# Recognizing a helical arginine on ORF060

An arginine projects from a helix of ORF060, a protein from Bacilli, into the combining site of an antibody Fv. Its charged tip meets a glutamate, while aromatic and aliphatic side chains gather around it.

Target sequence: MDTNKLKSKLVYNKIDPSTLLDSLKEKGINISKSSYYKRMRGEVEFSLSEIRSIADILELTPEEIMDIFFN

Starting Fv: VH: QVQLQQSGPGLVKPSQTLSLTCAISGDSITSKGSWWNWIRQSPSRGLEWLGRISYFKRRGNDYALSVKSRITINPDTSKNQFSLQLNSVTPEDTAVYYCARESVSYRWAIDIWGQGTLVTVSS VL: DIQMTQSPSSLSASVGDRVTITCRASQTVIKLLAWYQQKPGKAPKLLIYAAKKLQSGVPSRFSGSGSGTDFTLTISSLQPEDFATYYCQQLIDIFTFGQGTKVEIK

HC and LC mark the antibody's heavy and light chains, and unprefixed residues belong to the target. Numbering is sequential along each chain. The arginine, R52, is flanked by nonpolar L48, P62, I65, M66 and F70, and by polar K27, S53 and D56.

Nothing here is measured: the structures are predicted, and each swap's effect is inferred from a model's assessment of the interface. Every mutant is built on the running best, initially the starting Fv, and compared with it.

## The salt bridges and the F70 loop

HC K32->V/HC E102->Q/LC K31->N gives a large predicted loss. HC K32 only grazes M66, but HC E102 pairs with R52 and LC K31 with D56. Neutral amides cannot keep those salt bridges, a plausible cause, although the mutant has no reliable pose and no swap is isolated.

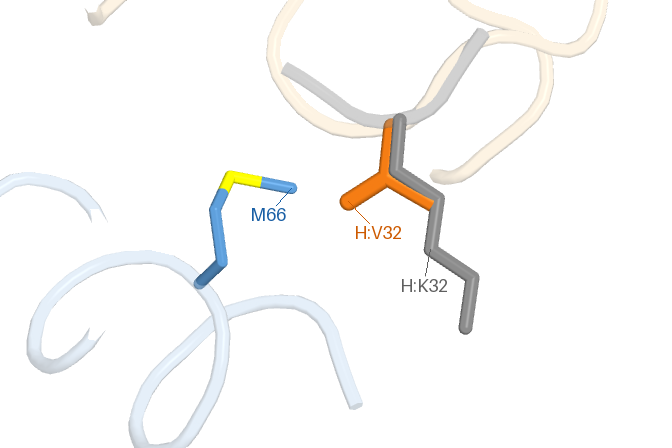
HC K32->V, overlaid on the earlier pose near M66, with the old side chain gray, the new one orange and the target blue. Dashes in these pictures mark polar contacts in a single prediction; the description keeps to bonds found in a majority of the models.

HC W35->G is less likely to bind, by the model. This CDR-H1 tryptophan rests against F70, and glycine presumably leaves that ring uncovered, though the new geometry is uncertain.

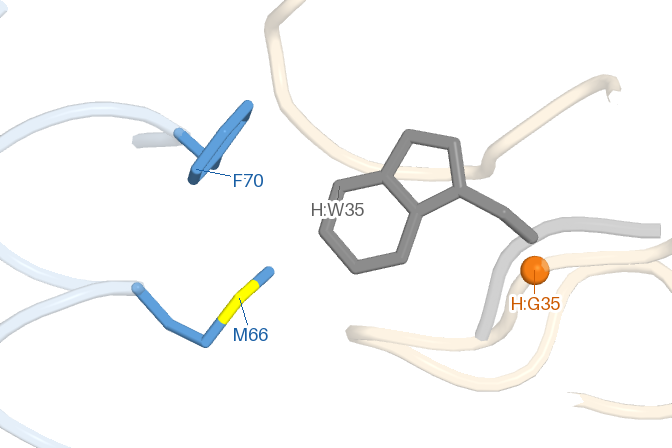
HC W35->G, overlaid on the earlier pose beside M66 and F70.

## Around the R52 helix

HC R107->S/LC I30->S/LC D93->T leaves the prediction about level. HC S107 drops a hydrogen bond to the L60 backbone, and LC K31 loses its salt bridge. In possible compensation, LC S30 trades packing for hydrogen bonds to K27 and D56, and the LC T93 backbone bonds to R52. The swaps are not kept.

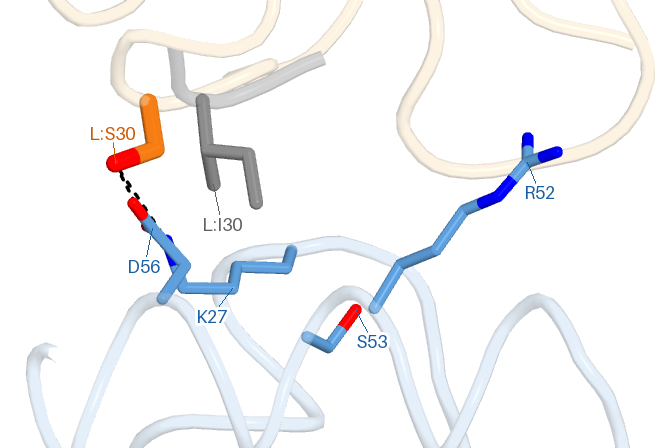
LC I30->S among K27, R52, S53 and D56.

With HC F56->Y/LC L32->V/LC F95->L comes a predicted loss. Originally HC F56 touches M66 and F70, while both LC residues lie against R52. Shrinking the arginine's neighbors or adding a hydroxyl near nonpolar groups could hurt, but the model cannot place this mutant reliably.

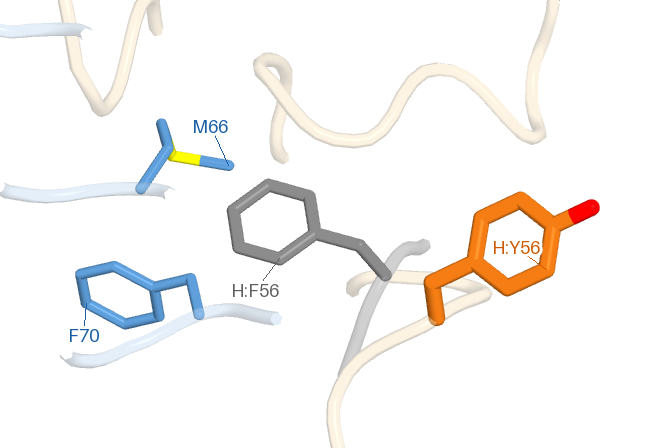
HC F56->Y beside M66 and F70.

LC I30->L/LC F95->L is far less likely to bind, by the model. The isoleucine lies across K27, S53 and D56, and the phenylalanine against R52. No dependable pose shows what the leucines do; LC F95->L, shared with the previous mutant, is only a suspect.

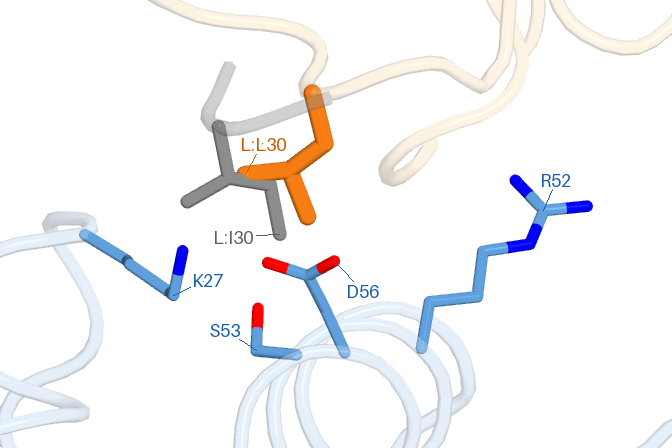
LC I30->L with K27, R52, S53 and D56.

HC W35->L/HC W108->T/LC T28->Y produces a large predicted loss. It removes the indoles covering F70, R52 and I65, and enlarges a neighbor of K27. Lost packing is a reasonable explanation, but the new contacts are unresolved.

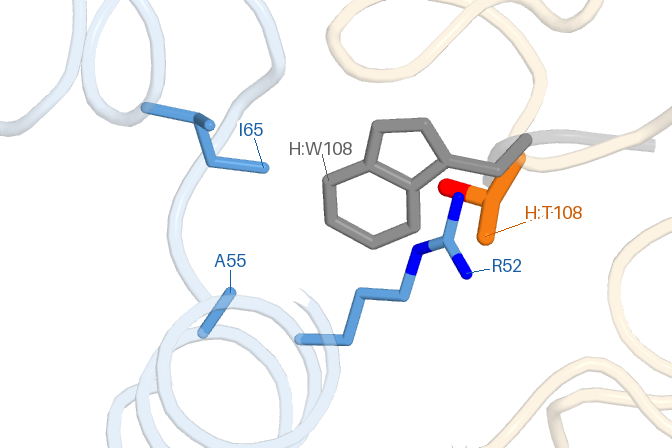
HC W108->T near R52, A55 and I65.

## The nonpolar surface from L48 to I65

HC S54->W yields a predicted gain and becomes the running best. The CDR-H2 serine has no stable partner, whereas tryptophan reaches L48. Burying this nonpolar helix residue probably supplies the benefit, even as LC F95 loses contact with R52.

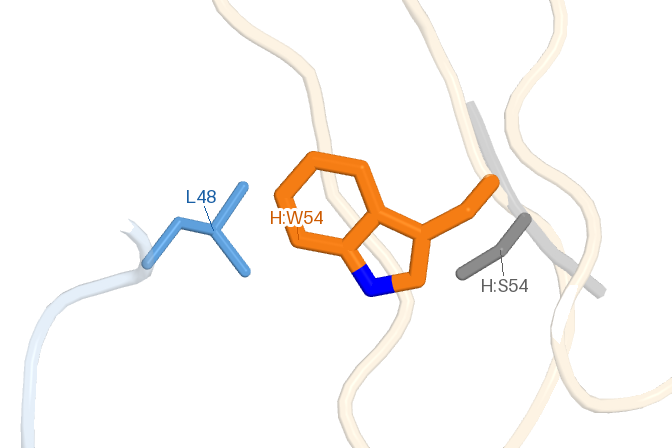
HC S54->W beside L48.

HC W35->T makes binding less likely, by the model. Tryptophan covers F70, but threonine makes no lasting contact. Like glycine, it seems too small to span the gap.

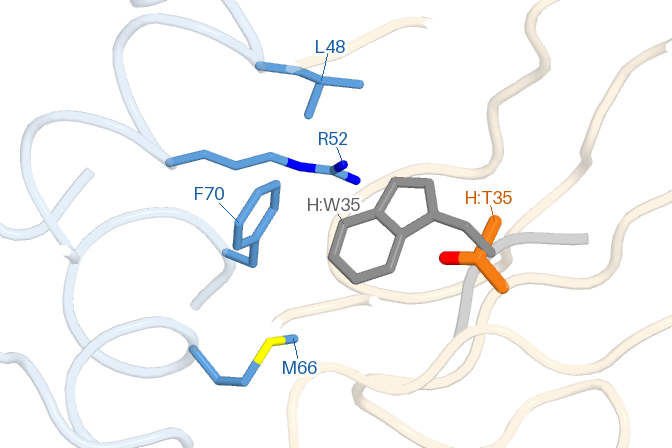
HC W35->T with L48, R52, M66 and F70.

HC R107->Y/LC I30->L is more likely to bind, by the model, and both swaps are carried forward. The CDR-H3 tyrosine preserves the hydrogen bond to the L60 backbone and adds packing against P62 and I65. Leucine keeps isoleucine's partners, while LC K31 gains a backbone hydrogen bond to D56 and HC K32 eases away from M66. Tyrosine's ring and hydroxyl seem well suited to this mixed surface, but either swap may contribute.

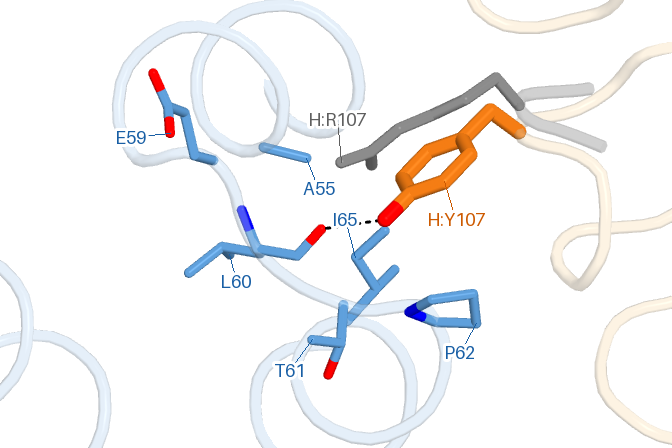
HC R107->Y near L60, P62 and I65.

For HC R52->E/HC Y107->K/HC W108->Q, the predicted loss is large. HC R52 sits near the target's own R52, so glutamate might relieve repulsion. However, the other swaps strip aromatic cover from R52, P62 and I65, perhaps overwhelming any benefit. No trustworthy pose emerges.

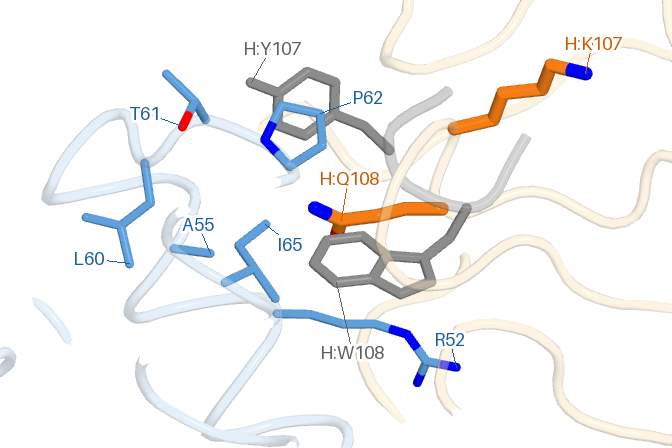
HC Y107->K/HC W108->Q near R52, L60, P62 and I65.

## The D56 and F70 flanks

HC F56->L/LC L30->I registers a predicted loss. Both positions keep their partners, yet HC K57 leaves F70 and LC K31 loses its backbone bond to D56. Altered side-chain shape may be shifting these neighbors.

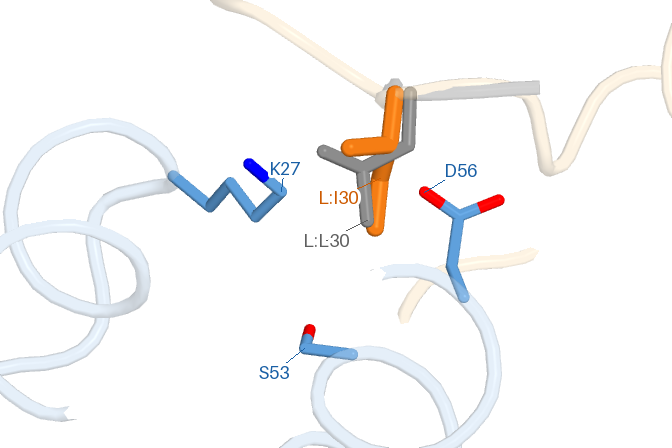
LC L30->I beside K27, S53 and D56.

HC W35->F/LC K31->R/LC K52->S is about as likely to bind as the running best, by the model, and is not retained. Phenylalanine touches L48 as well as F70, and arginine keeps the D56 salt bridge while reaching E59. LC position 52 has no steady partner either way. HC W108 adds I51 and A55, and HC K57 leaves F70. The richer contacts do not explain the level result.

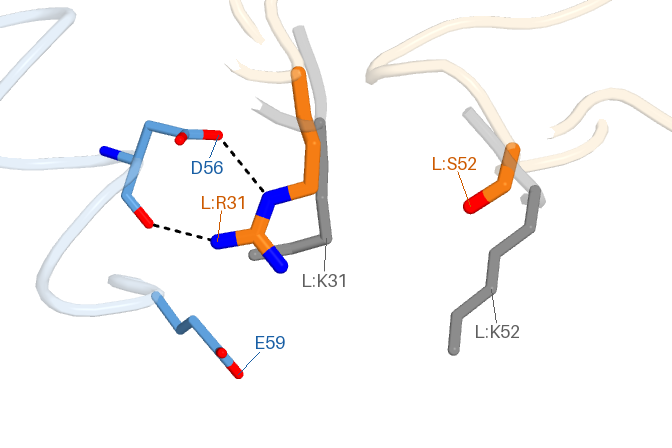
LC K31->R/LC K52->S with D56 and E59.

HC F56->L alone brings no appreciable predicted change and is set aside. Leucine still covers F70, and HC K57 again loses that contact, apparently harmlessly. The earlier paired loss therefore points to LC L30->I, alone or in combination; isoleucine's branch near the backbone may fit less well there.

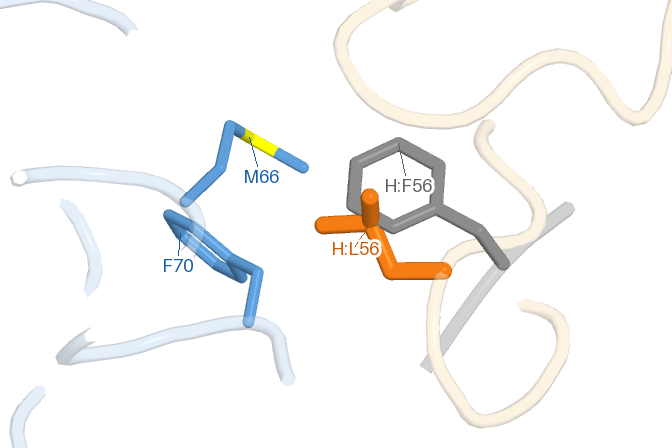
HC F56->L beside M66 and F70.

HC W35->L/HC K57->G is roughly neutral in the model, so the running best stands. Both positions give up F70, and leucine merely brushes L48. LC K31 loses its backbone bond to D56, but HC K32 settles against M66 and the LC D93 backbone bonds to R52. Such adjustments, or leucine's nonpolar bulk, may explain why it is tolerated where glycine and threonine are not.

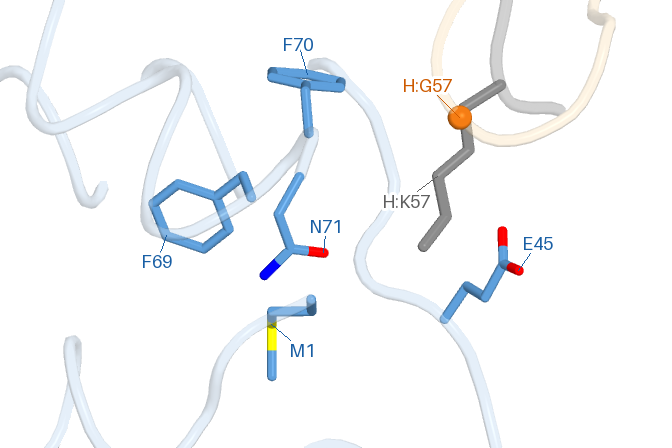
HC K57->G near E45, F69, F70 and N71.

HC W35->I/HC W54->S/LC L30->I is much less likely to bind, by the model. HC I35 exchanges F70 for L48, which HC S54 no longer reaches. LC I30 lets go of S53, and LC K31 loses its backbone bond to D56. Undoing earlier retained swaps probably contributes, despite new HC W108 contacts with I51 and A55.

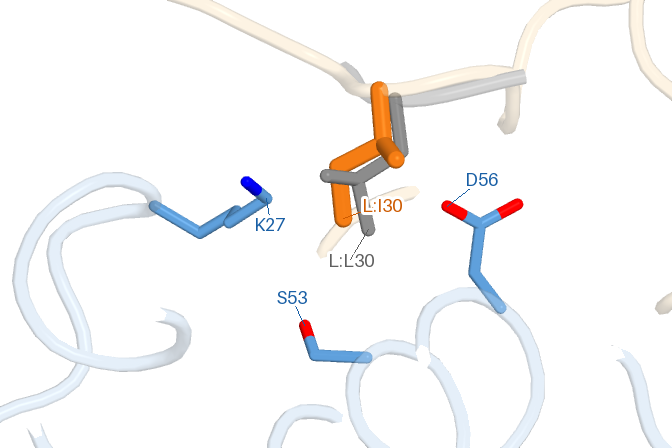
LC L30->I with K27, S53 and D56.

## The K27 edge

HC K32->L/LC L91->V/LC I92->S delivers a predicted gain and becomes the running best. In CDR-L3, LC I92 only skims S49, R52 and S53, whereas serine hydrogen-bonds to K27. HC position 32 still grazes M66, and LC position 91 keeps its backbone bond to R52. Elsewhere, LC Q27 bonds to the K27 backbone and HC W108 reaches A55, while packing lapses between HC K57 and F70, LC L30 and K27, and LC D93 and S49. A polar partner for lysine plausibly helps, but the credit belongs to the swaps jointly.

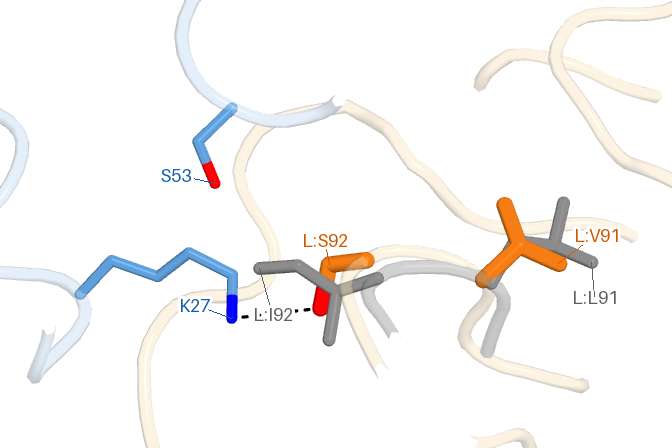
LC L91->V/LC I92->S near K27 and S53.

## The whole interface

The overall best carries HC K32->L/HC S54->W/HC R107->Y and LC I30->L/LC L91->V/LC I92->S. By the model, it is far more likely to bind than the starting Fv, and its interface is confidently predicted.

Final Fv: VH: QVQLQQSGPGLVKPSQTLSLTCAISGDSITSLGSWWNWIRQSPSRGLEWLGRIWYFKRRGNDYALSVKSRITINPDTSKNQFSLQLNSVTPEDTAVYYCARESVSYYWAIDIWGQGTLVTVSS VL: DIQMTQSPSSLSASVGDRVTITCRASQTVLKLLAWYQQKPGKAPKLLIYAAKKLQSGVPSRFSGSGSGTDFTLTISSLQPEDFATYYCQQVSDIFTFGQGTKVEIK

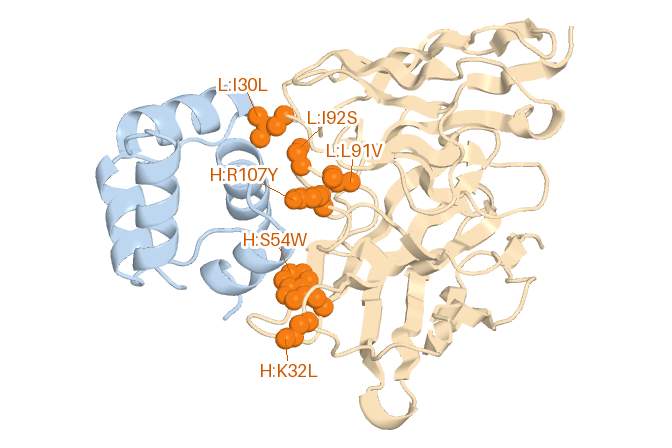
The final complex, with the target pale blue, the binder pale orange and side chains that differ from the start as orange spheres.

The predictions favor a binder that surrounds R52 with a carboxylate at HC 102, an indole at HC 108, nonpolar packing from LC 32 and a backbone hydrogen bond from LC 91. On the nonpolar surface, they favor tryptophan at HC 54 over L48, and sizeable hydrophobic residues, not necessarily aromatic, at HC 35 and HC 56 near F70. Combined swaps also support tyrosine at HC 107 against P62 and I65, leucine at LC 30, a positive charge at LC 31 facing D56, and a small polar residue at LC 92 facing K27.

The predictions argue against glycine or threonine at HC 35. With less certainty about individual swaps, they also argue against neutralizing the salt bridges or trimming the aromatic side chains around R52.